Designing a nanobody against a Bacillales glutaredoxin domain protein

The target is a glutaredoxin domain-containing protein from Bacillales. The site is a largely helical surface, with a hydrophobic patch bordered by polar and charged side chains.

Target sequence: MKVQMLTKDGCPKCTQLKMFLEMGLGDKYKEDIEVIHKAEKPEKYDELVALHSLQTAPVLICGDEVLMNTDPMKAEEFLRTRLGK

Starting nanobody: DVQLQESGGGSVQAGGSLTLSCTASGLVSSIEWAGWYRQAPGKERELIATIDSDGVAVYKDSVQGRFIITRDNTGDNTKSTVTLQMNRLKPEDTAVYYCNTIQLSSKESTWGQGTRVTVSS

Predicted starting complex, target first:
């Protein structure tokens, strides 16, 4: 999977992004995104937070590139331009 | 069931304006997110404008400054209208335009059937 999505419980913007990817984009990128949930993968989550100096969730990560403002338009653009779909 | 009715499409000369409307009916809750997509002949459908429940709009670069998305929840949570004002239209804006809505509380997503916009030189 080329893209990592950092997410956590109690995060309305995480819920919005998840629903947009599923319902707005029809799961087009489902197999391209590794979901890293803080409660399920806390060590991996914390490692990525430290590596990229992250302050918020959700976040999309592709290699060294990070999208912290994950509104639907920016998220679609990030995924499309980096995954070629 | 939720139904979307798109309207406002048609033919216009370059430099002209059109207003598209997307009216959702049969809602069980308010629309929390709405987007306009377009599909030109032989191309993939592309997301061009979005608006969230707070009224925050975001645009694709190709339409930024020319298109305006707005929403109107005129006091009836079972009905909602999302509008796309298209100004300074170019022939490259020729496409079928689709509205999509997402209702987070009911976990439903609905698409309109599309409305054609033709921009001639």
């Amino acid at each position: 999977m080329k893209v990592q999505m950092l997410t956590k419980d109690g995060c309305p913007k995480c819920t919005q992004l998840k629903m947009f990817l599923e319902m707005g984009l029809g799961d087009k990128y489902k197999e391209d995104i590794e979901v890293i949930h803080k409660a399920e993968k806390p060590e991996k989550y914390d490692e990525l937070v430290a590596l990229h100096s992250l302050q918020t969730a959700p976040v999309l990560i592709c290699g060294d590139e990070v999208l912290m403002n994950t509104d639907p338009m920016k998220a679609e653009e990030f995924l499309r331009t980096r995954l070629g779909k | 069931d939720v139904q979307l009715q798109e309207s406002g499409g048609g033919s216009v000369q370059a430099g002209g304006s059109l207003t598209l409307s997307c009216t959702a009916s049969g809602l069980v809750s308010s629309i929390e997110w709405a987007g306009w997509y377009r599909q030109a002949p032989g191309k993939e459908r592309e997301l061009i404008a979005t608006i969230d429940s707070d009224g925050v709009a975001v645009y694709k670069d190709s339409v930024q400054g020319r298109f305006i998305i707005t929403r109107d929840n005129t006091g009836d949570n079972t009905k909602s209208t999302v509008t796309l004002q298209m100004n300074r239209l170019k022939p490259e804006d020729t496409a079928v335009y689709y509205c999509n809505t997402i209702q987070l509380s009911s976990k439903e997503s609905t698409w309109g059937q599309g409305t054609r916009v033709t921009v001639s030189s």

Numbering is sequential along each chain and follows no antibody scheme. All structures and binding outcomes here are computed predictions, not experimental measurements.

At the start, the nanobody's Trp33 (CDR1), Leu47 (framework) and Ile102 (CDR3) surround target Phe20. CDR2 covers target Asp71 and Met73, while CDR3 lies along the helix bearing Gln16, Met19 and Met23. Each mutant is built on and compared with the template, meaning the best design so far. Substitutions are always in the nanobody.

1. Ser109→Asn, in CDR3, ranks worse. Serine rests against target Met23, while the mutant cannot be placed with confidence. The larger amide may fit poorly beside this nonpolar side chain.

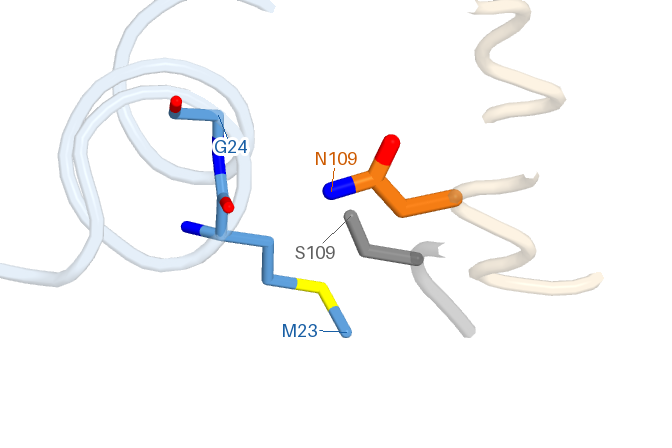
Ser109→Asn near target Met23 and Gly24, with the old side chain gray, the new one orange and target residues blue. Here and below, any dashes link polar atoms that lie close in one sampled model; the description keeps to bonds found in a majority of the models.

2. Lys107→Leu, also in CDR3, sharply reduces predicted binding. Lysine only grazes target Met19 and Met23. Leucine might seem a natural partner for methionines, but the mutant's placement is uncertain, and such faint original contacts do not explain the loss.

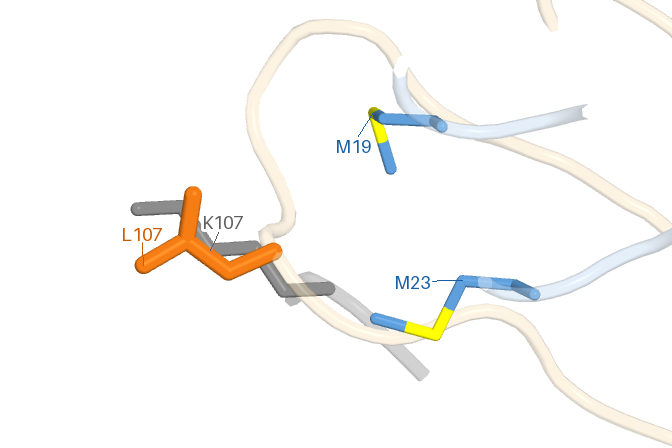
Lys107→Leu near target Met19 and Met23.

3. With Val58→Asn in CDR2, predicted affinity increases. Valine lies against target Asp71 and Met73. Asparagine keeps both contacts and adds a hydrogen bond to Asp71. The gain probably comes from giving the carboxylate a donor, which valine's side chain lacks. This mutant becomes the template.

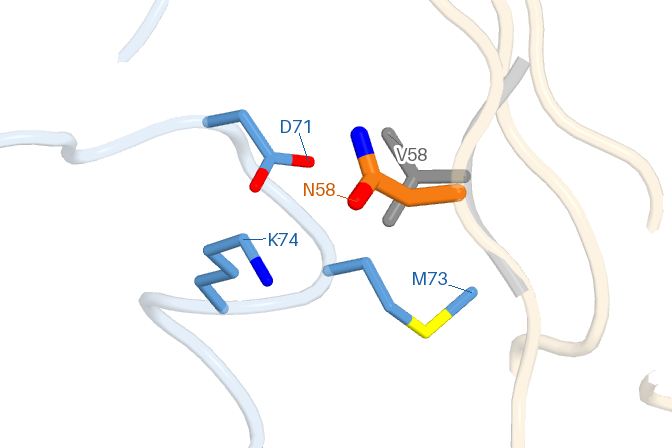
Val58→Asn with target Asp71, Met73 and Lys74.

4. Ser109→His is expected to be a much weaker binder. No reliable complex emerges to show what replaces serine's contact with target Met23. As with asparagine, size is a plausible cause.

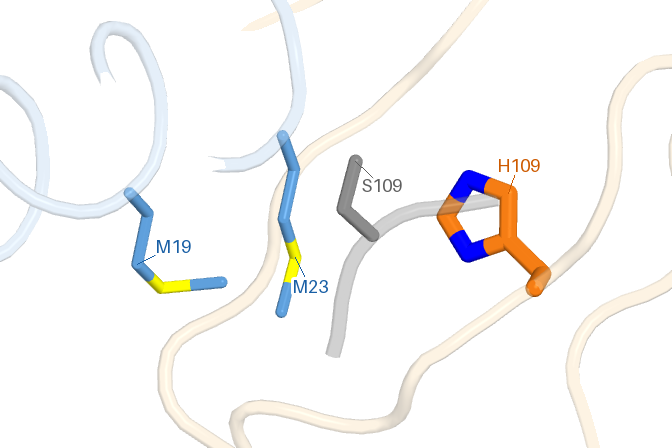
Ser109→His, overlaid on the template's pose, near target Met19 and Met23.

5. Leu104→Glu, in CDR3, is predicted to destabilize the complex greatly. In this template, leucine sits against target Pro12, Thr15 and Gln16, whereas the mutant's binding mode is unresolved. Covering those residues with a carboxylate would probably cost hydration, with no positive partner among them to compensate.

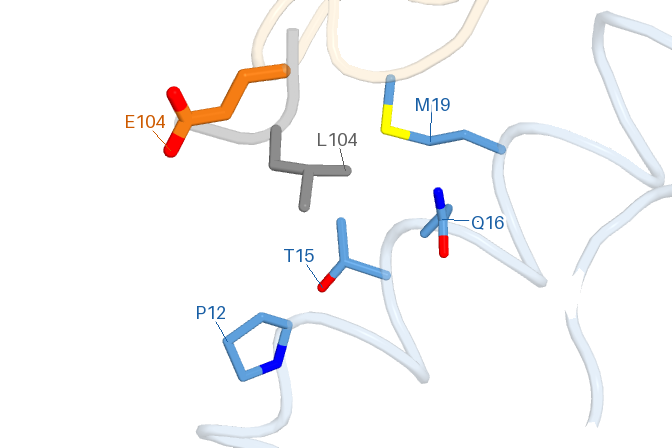
Leu104→Glu with target Pro12, Thr15, Gln16 and Met19.

6. Trp33→Gln/Leu104→Tyr ranks far worse. In the template, tryptophan spans target Gln16, Phe20 and Pro72, and leucine meets Pro12, Thr15 and Gln16. The mutant has no dependable pose. Losing the broad indole surface could be responsible, as could crowding by tyrosine, and the two cannot be separated here.

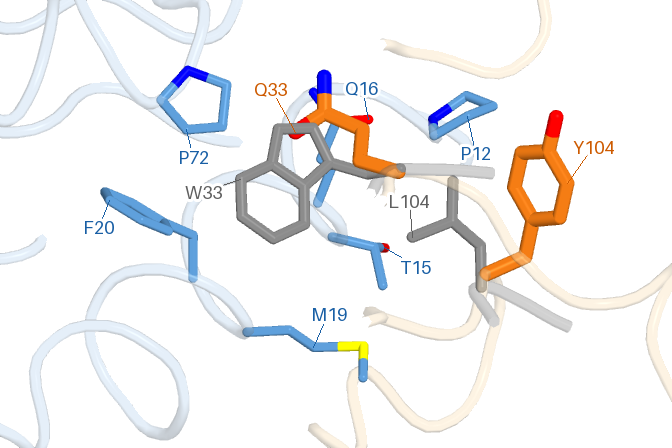
Trp33→Gln/Leu104→Tyr, overlaid on the template's pose, with target Pro12, Thr15, Gln16, Met19, Phe20 and Pro72.

7. For Ser109→Pro, predicted affinity decreases steeply. The mutant cannot be placed reliably, so the fate of the contact with target Met23 is unknown. Proline is bulkier than serine and also restricts the backbone, which may distort CDR3.

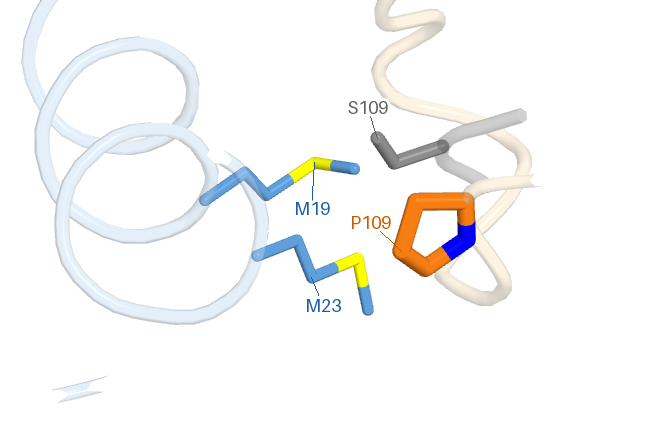
Ser109→Pro, overlaid on the template's pose, near target Met19 and Met23.

8. Lys107→Leu, now on the Asn58 template, ranks worse. Leucine makes real contact with target Met19, which lysine only brushes, but a salt bridge between nanobody Asp52 and target Lys13 disappears. A local gain may be outweighed by a shift elsewhere in the interface.

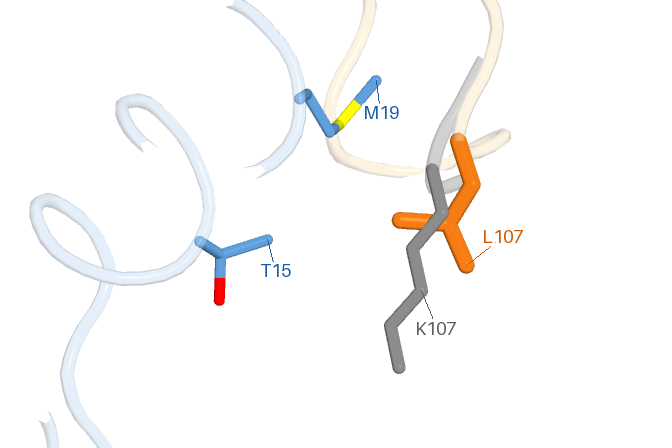
Lys107→Leu with target Thr15 and Met19.

9. Predicted binding is greatly reduced by Ser109→Glu. Serine's contact with target Met23 again gives way to an uncertain pose. Neutral, aromatic, cyclic and acidic replacements have all lost ground, and all are larger than serine, which suggests limited room.

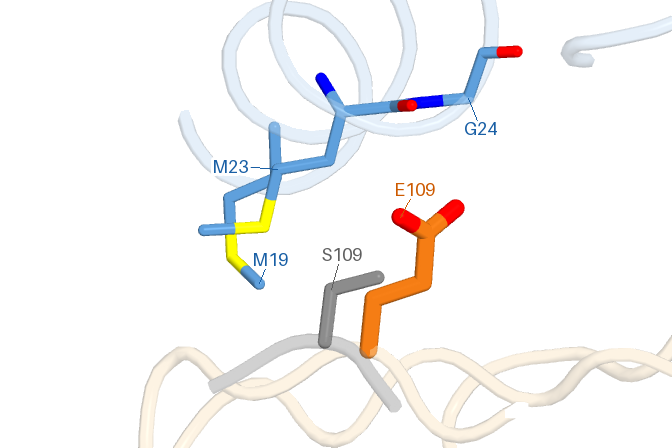
Ser109→Glu near target Met19, Met23 and Gly24.

10. Thr50→Ser, in CDR2, is expected to be a stronger binder. Threonine presses against target Met73, while serine, one methyl group smaller, only skims Met73 and Asp71. Lighter contact does not itself explain a gain, though removing the methyl may relieve crowding. Ser50 joins Asn58 in the template.

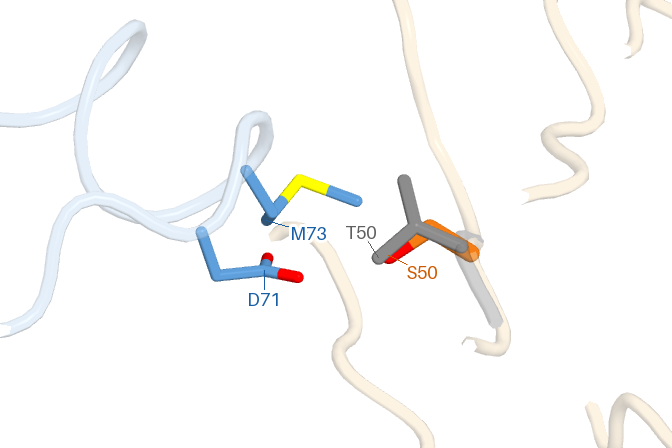
Thr50→Ser with target Asp71 and Met73.

11. Lys107→Tyr ranks far worse. Lysine has only a glancing contact with target Met19, and the mutant yields no trustworthy pose. Like leucine, tyrosine replaces a flexible, charged side chain with a stiffer, uncharged one, which this position may not tolerate.

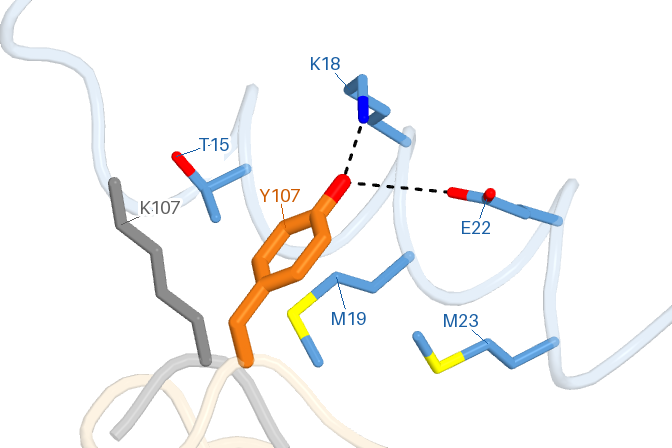
Lys107→Tyr with target Thr15, Lys18, Met19, Glu22 and Met23.

12. Asn58→Arg/Ile102→Leu causes a large decrease in predicted affinity. In the template, asparagine hydrogen-bonds to target Asp71 and touches Met73, while isoleucine meets Met19 and Phe20. The mutant's pose is doubtful. Arginine could in principle pair with aspartate but may be too long here, although neither substitution is tested alone.

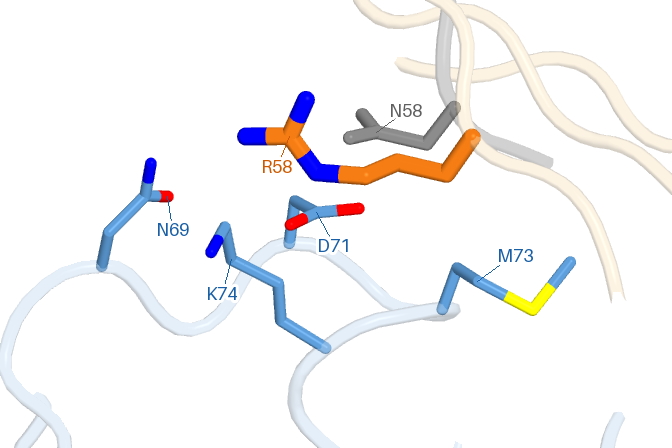
Asn58→Arg with target Asn69, Asp71, Met73 and Lys74.

13. Ile102→Leu/Leu104→Val is predicted to stabilize the complex. Leu102 keeps contact with target Met19 but gives up Phe20. The smaller Val104 retains Pro12, Thr15 and Gln16, and nanobody Lys107 now reaches Thr15. CDR3 may settle better along the helix, but the credit belongs to the pair, and both enter the template. That Leu102 is tolerated here points toward arginine as the problem in mutant 12, without proving it.

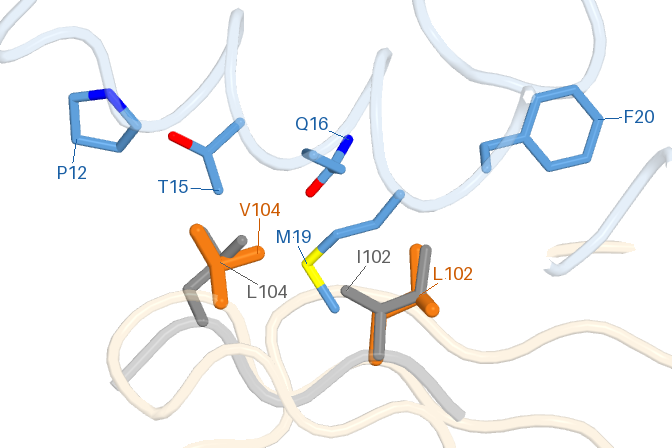
Ile102→Leu/Leu104→Val with target Pro12, Thr15, Gln16, Met19 and Phe20.

14. Lys107→Phe is expected to be a far weaker binder. Lysine contacts target Thr15, and phenylalanine adds Met19 and Met23. Nanobody Tyr37 also gains a hydrogen bond to the backbone of target Gly24, and Leu102 reaches Phe20. These richer contacts leave the loss unexplained. Since leucine and tyrosine also lose ground, lysine's charge or flexibility may be what matters.

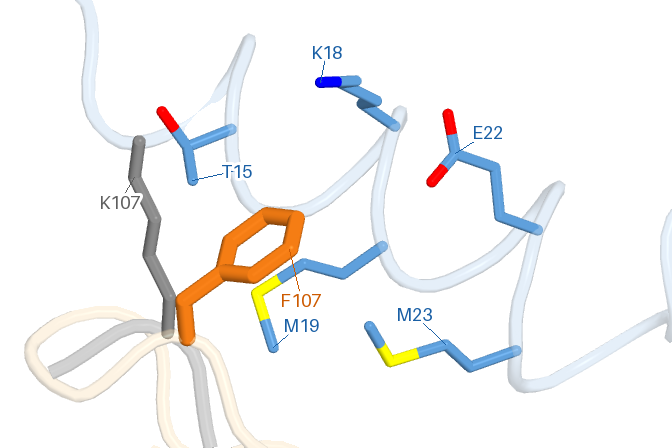
Lys107→Phe with target Thr15, Lys18, Met19, Glu22 and Met23.

15. Glu32→Asn/Gln103→Glu, in CDR1 and CDR3 respectively, leaves predicted binding essentially unchanged. Before and after, residue 32 only grazes target Gln16 and residue 103 only grazes Met19, so both are probably too peripheral to matter much. Nanobody Leu102 gains contact with target Phe20 without evident benefit, and the template is kept.

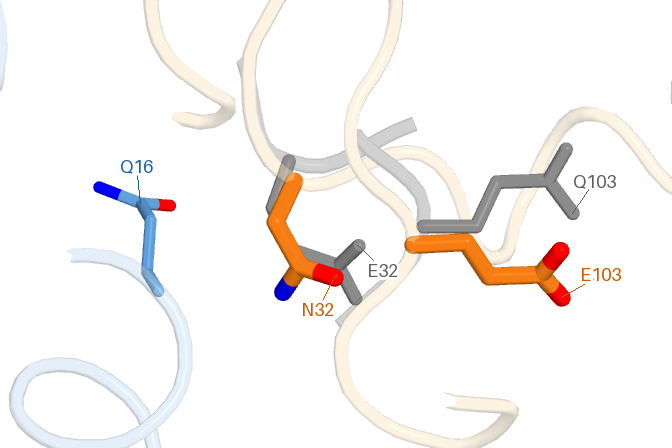
Glu32→Asn/Gln103→Glu with target Gln16.

16. Glu32→Asn alone ranks about the same as the template and is not adopted. Either side chain makes only faint contact with target Gln16. Together with mutant 15, this suggests that neither substitution has much effect.

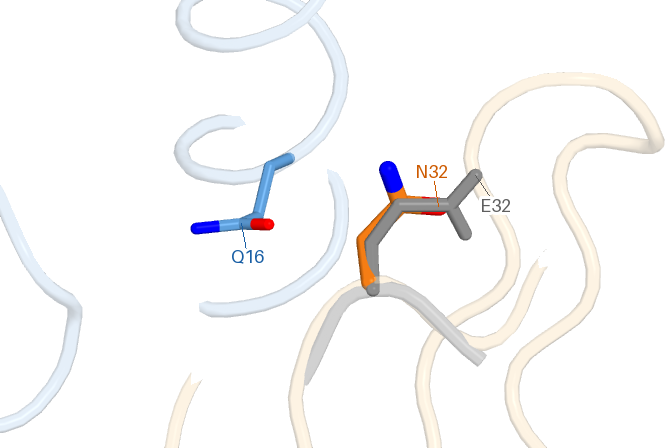
Glu32→Asn with target Gln16.

The best design overall is mutant 13, carrying Thr50→Ser/Val58→Asn/Ile102→Leu/Leu104→Val. It ranks far better than the starting nanobody, and its interface is predicted with confidence.

Final nanobody: DVQLQESGGGSVQAGGSLTLSCTASGLVSSIEWAGWYRQAPGKERELIASIDSDGVANYKDSVQGRFIITRDNTGDNTKSTVTLQMNRLKPEDTAVYYCNTLQVSSKESTWGQGTRVTVSS

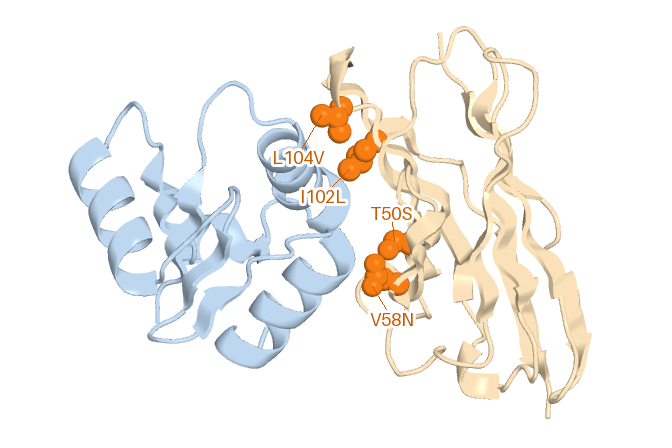
The final complex, with the target pale blue, the nanobody pale orange and side chains that differ from the start as orange spheres.

What does this target want from a binder? The predictions favor nonpolar cover for its hydrophobic patch. Nanobody Trp33 lies over target Phe20 and Pro72, and Leu47 over Phe20 and Met73. Framework Tyr37 and Trp111 meet target Gly24, and Glu44 forms a salt bridge with Lys28. These positions are part of the modelled interface, but none is varied alone.

In CDR2, the predictions favor a compact hydrogen-bond donor at 58, facing target Asp71, and a small serine at 50, beside Met73. In CDR3, they favor modest aliphatic side chains, with Leu102 on target Met19 and Val104 on Pro12, Thr15 and Gln16. They also favor keeping Lys107 by target Thr15 and Ser109 by Met23.

The changes to avoid, by the same predictions, are larger residues at 109, hydrophobic or aromatic residues at 107, and glutamate at 104. Gln33, Tyr104 and Arg58 are suspect, though each appears only in a double mutant. Two like-charge pairings remain untested, nanobody Asp52 near target Asp71 and nanobody Lys60 near target Arg80. Overall, the predictions favor small, well-matched side chains over added bulk, even when that bulk makes more contacts.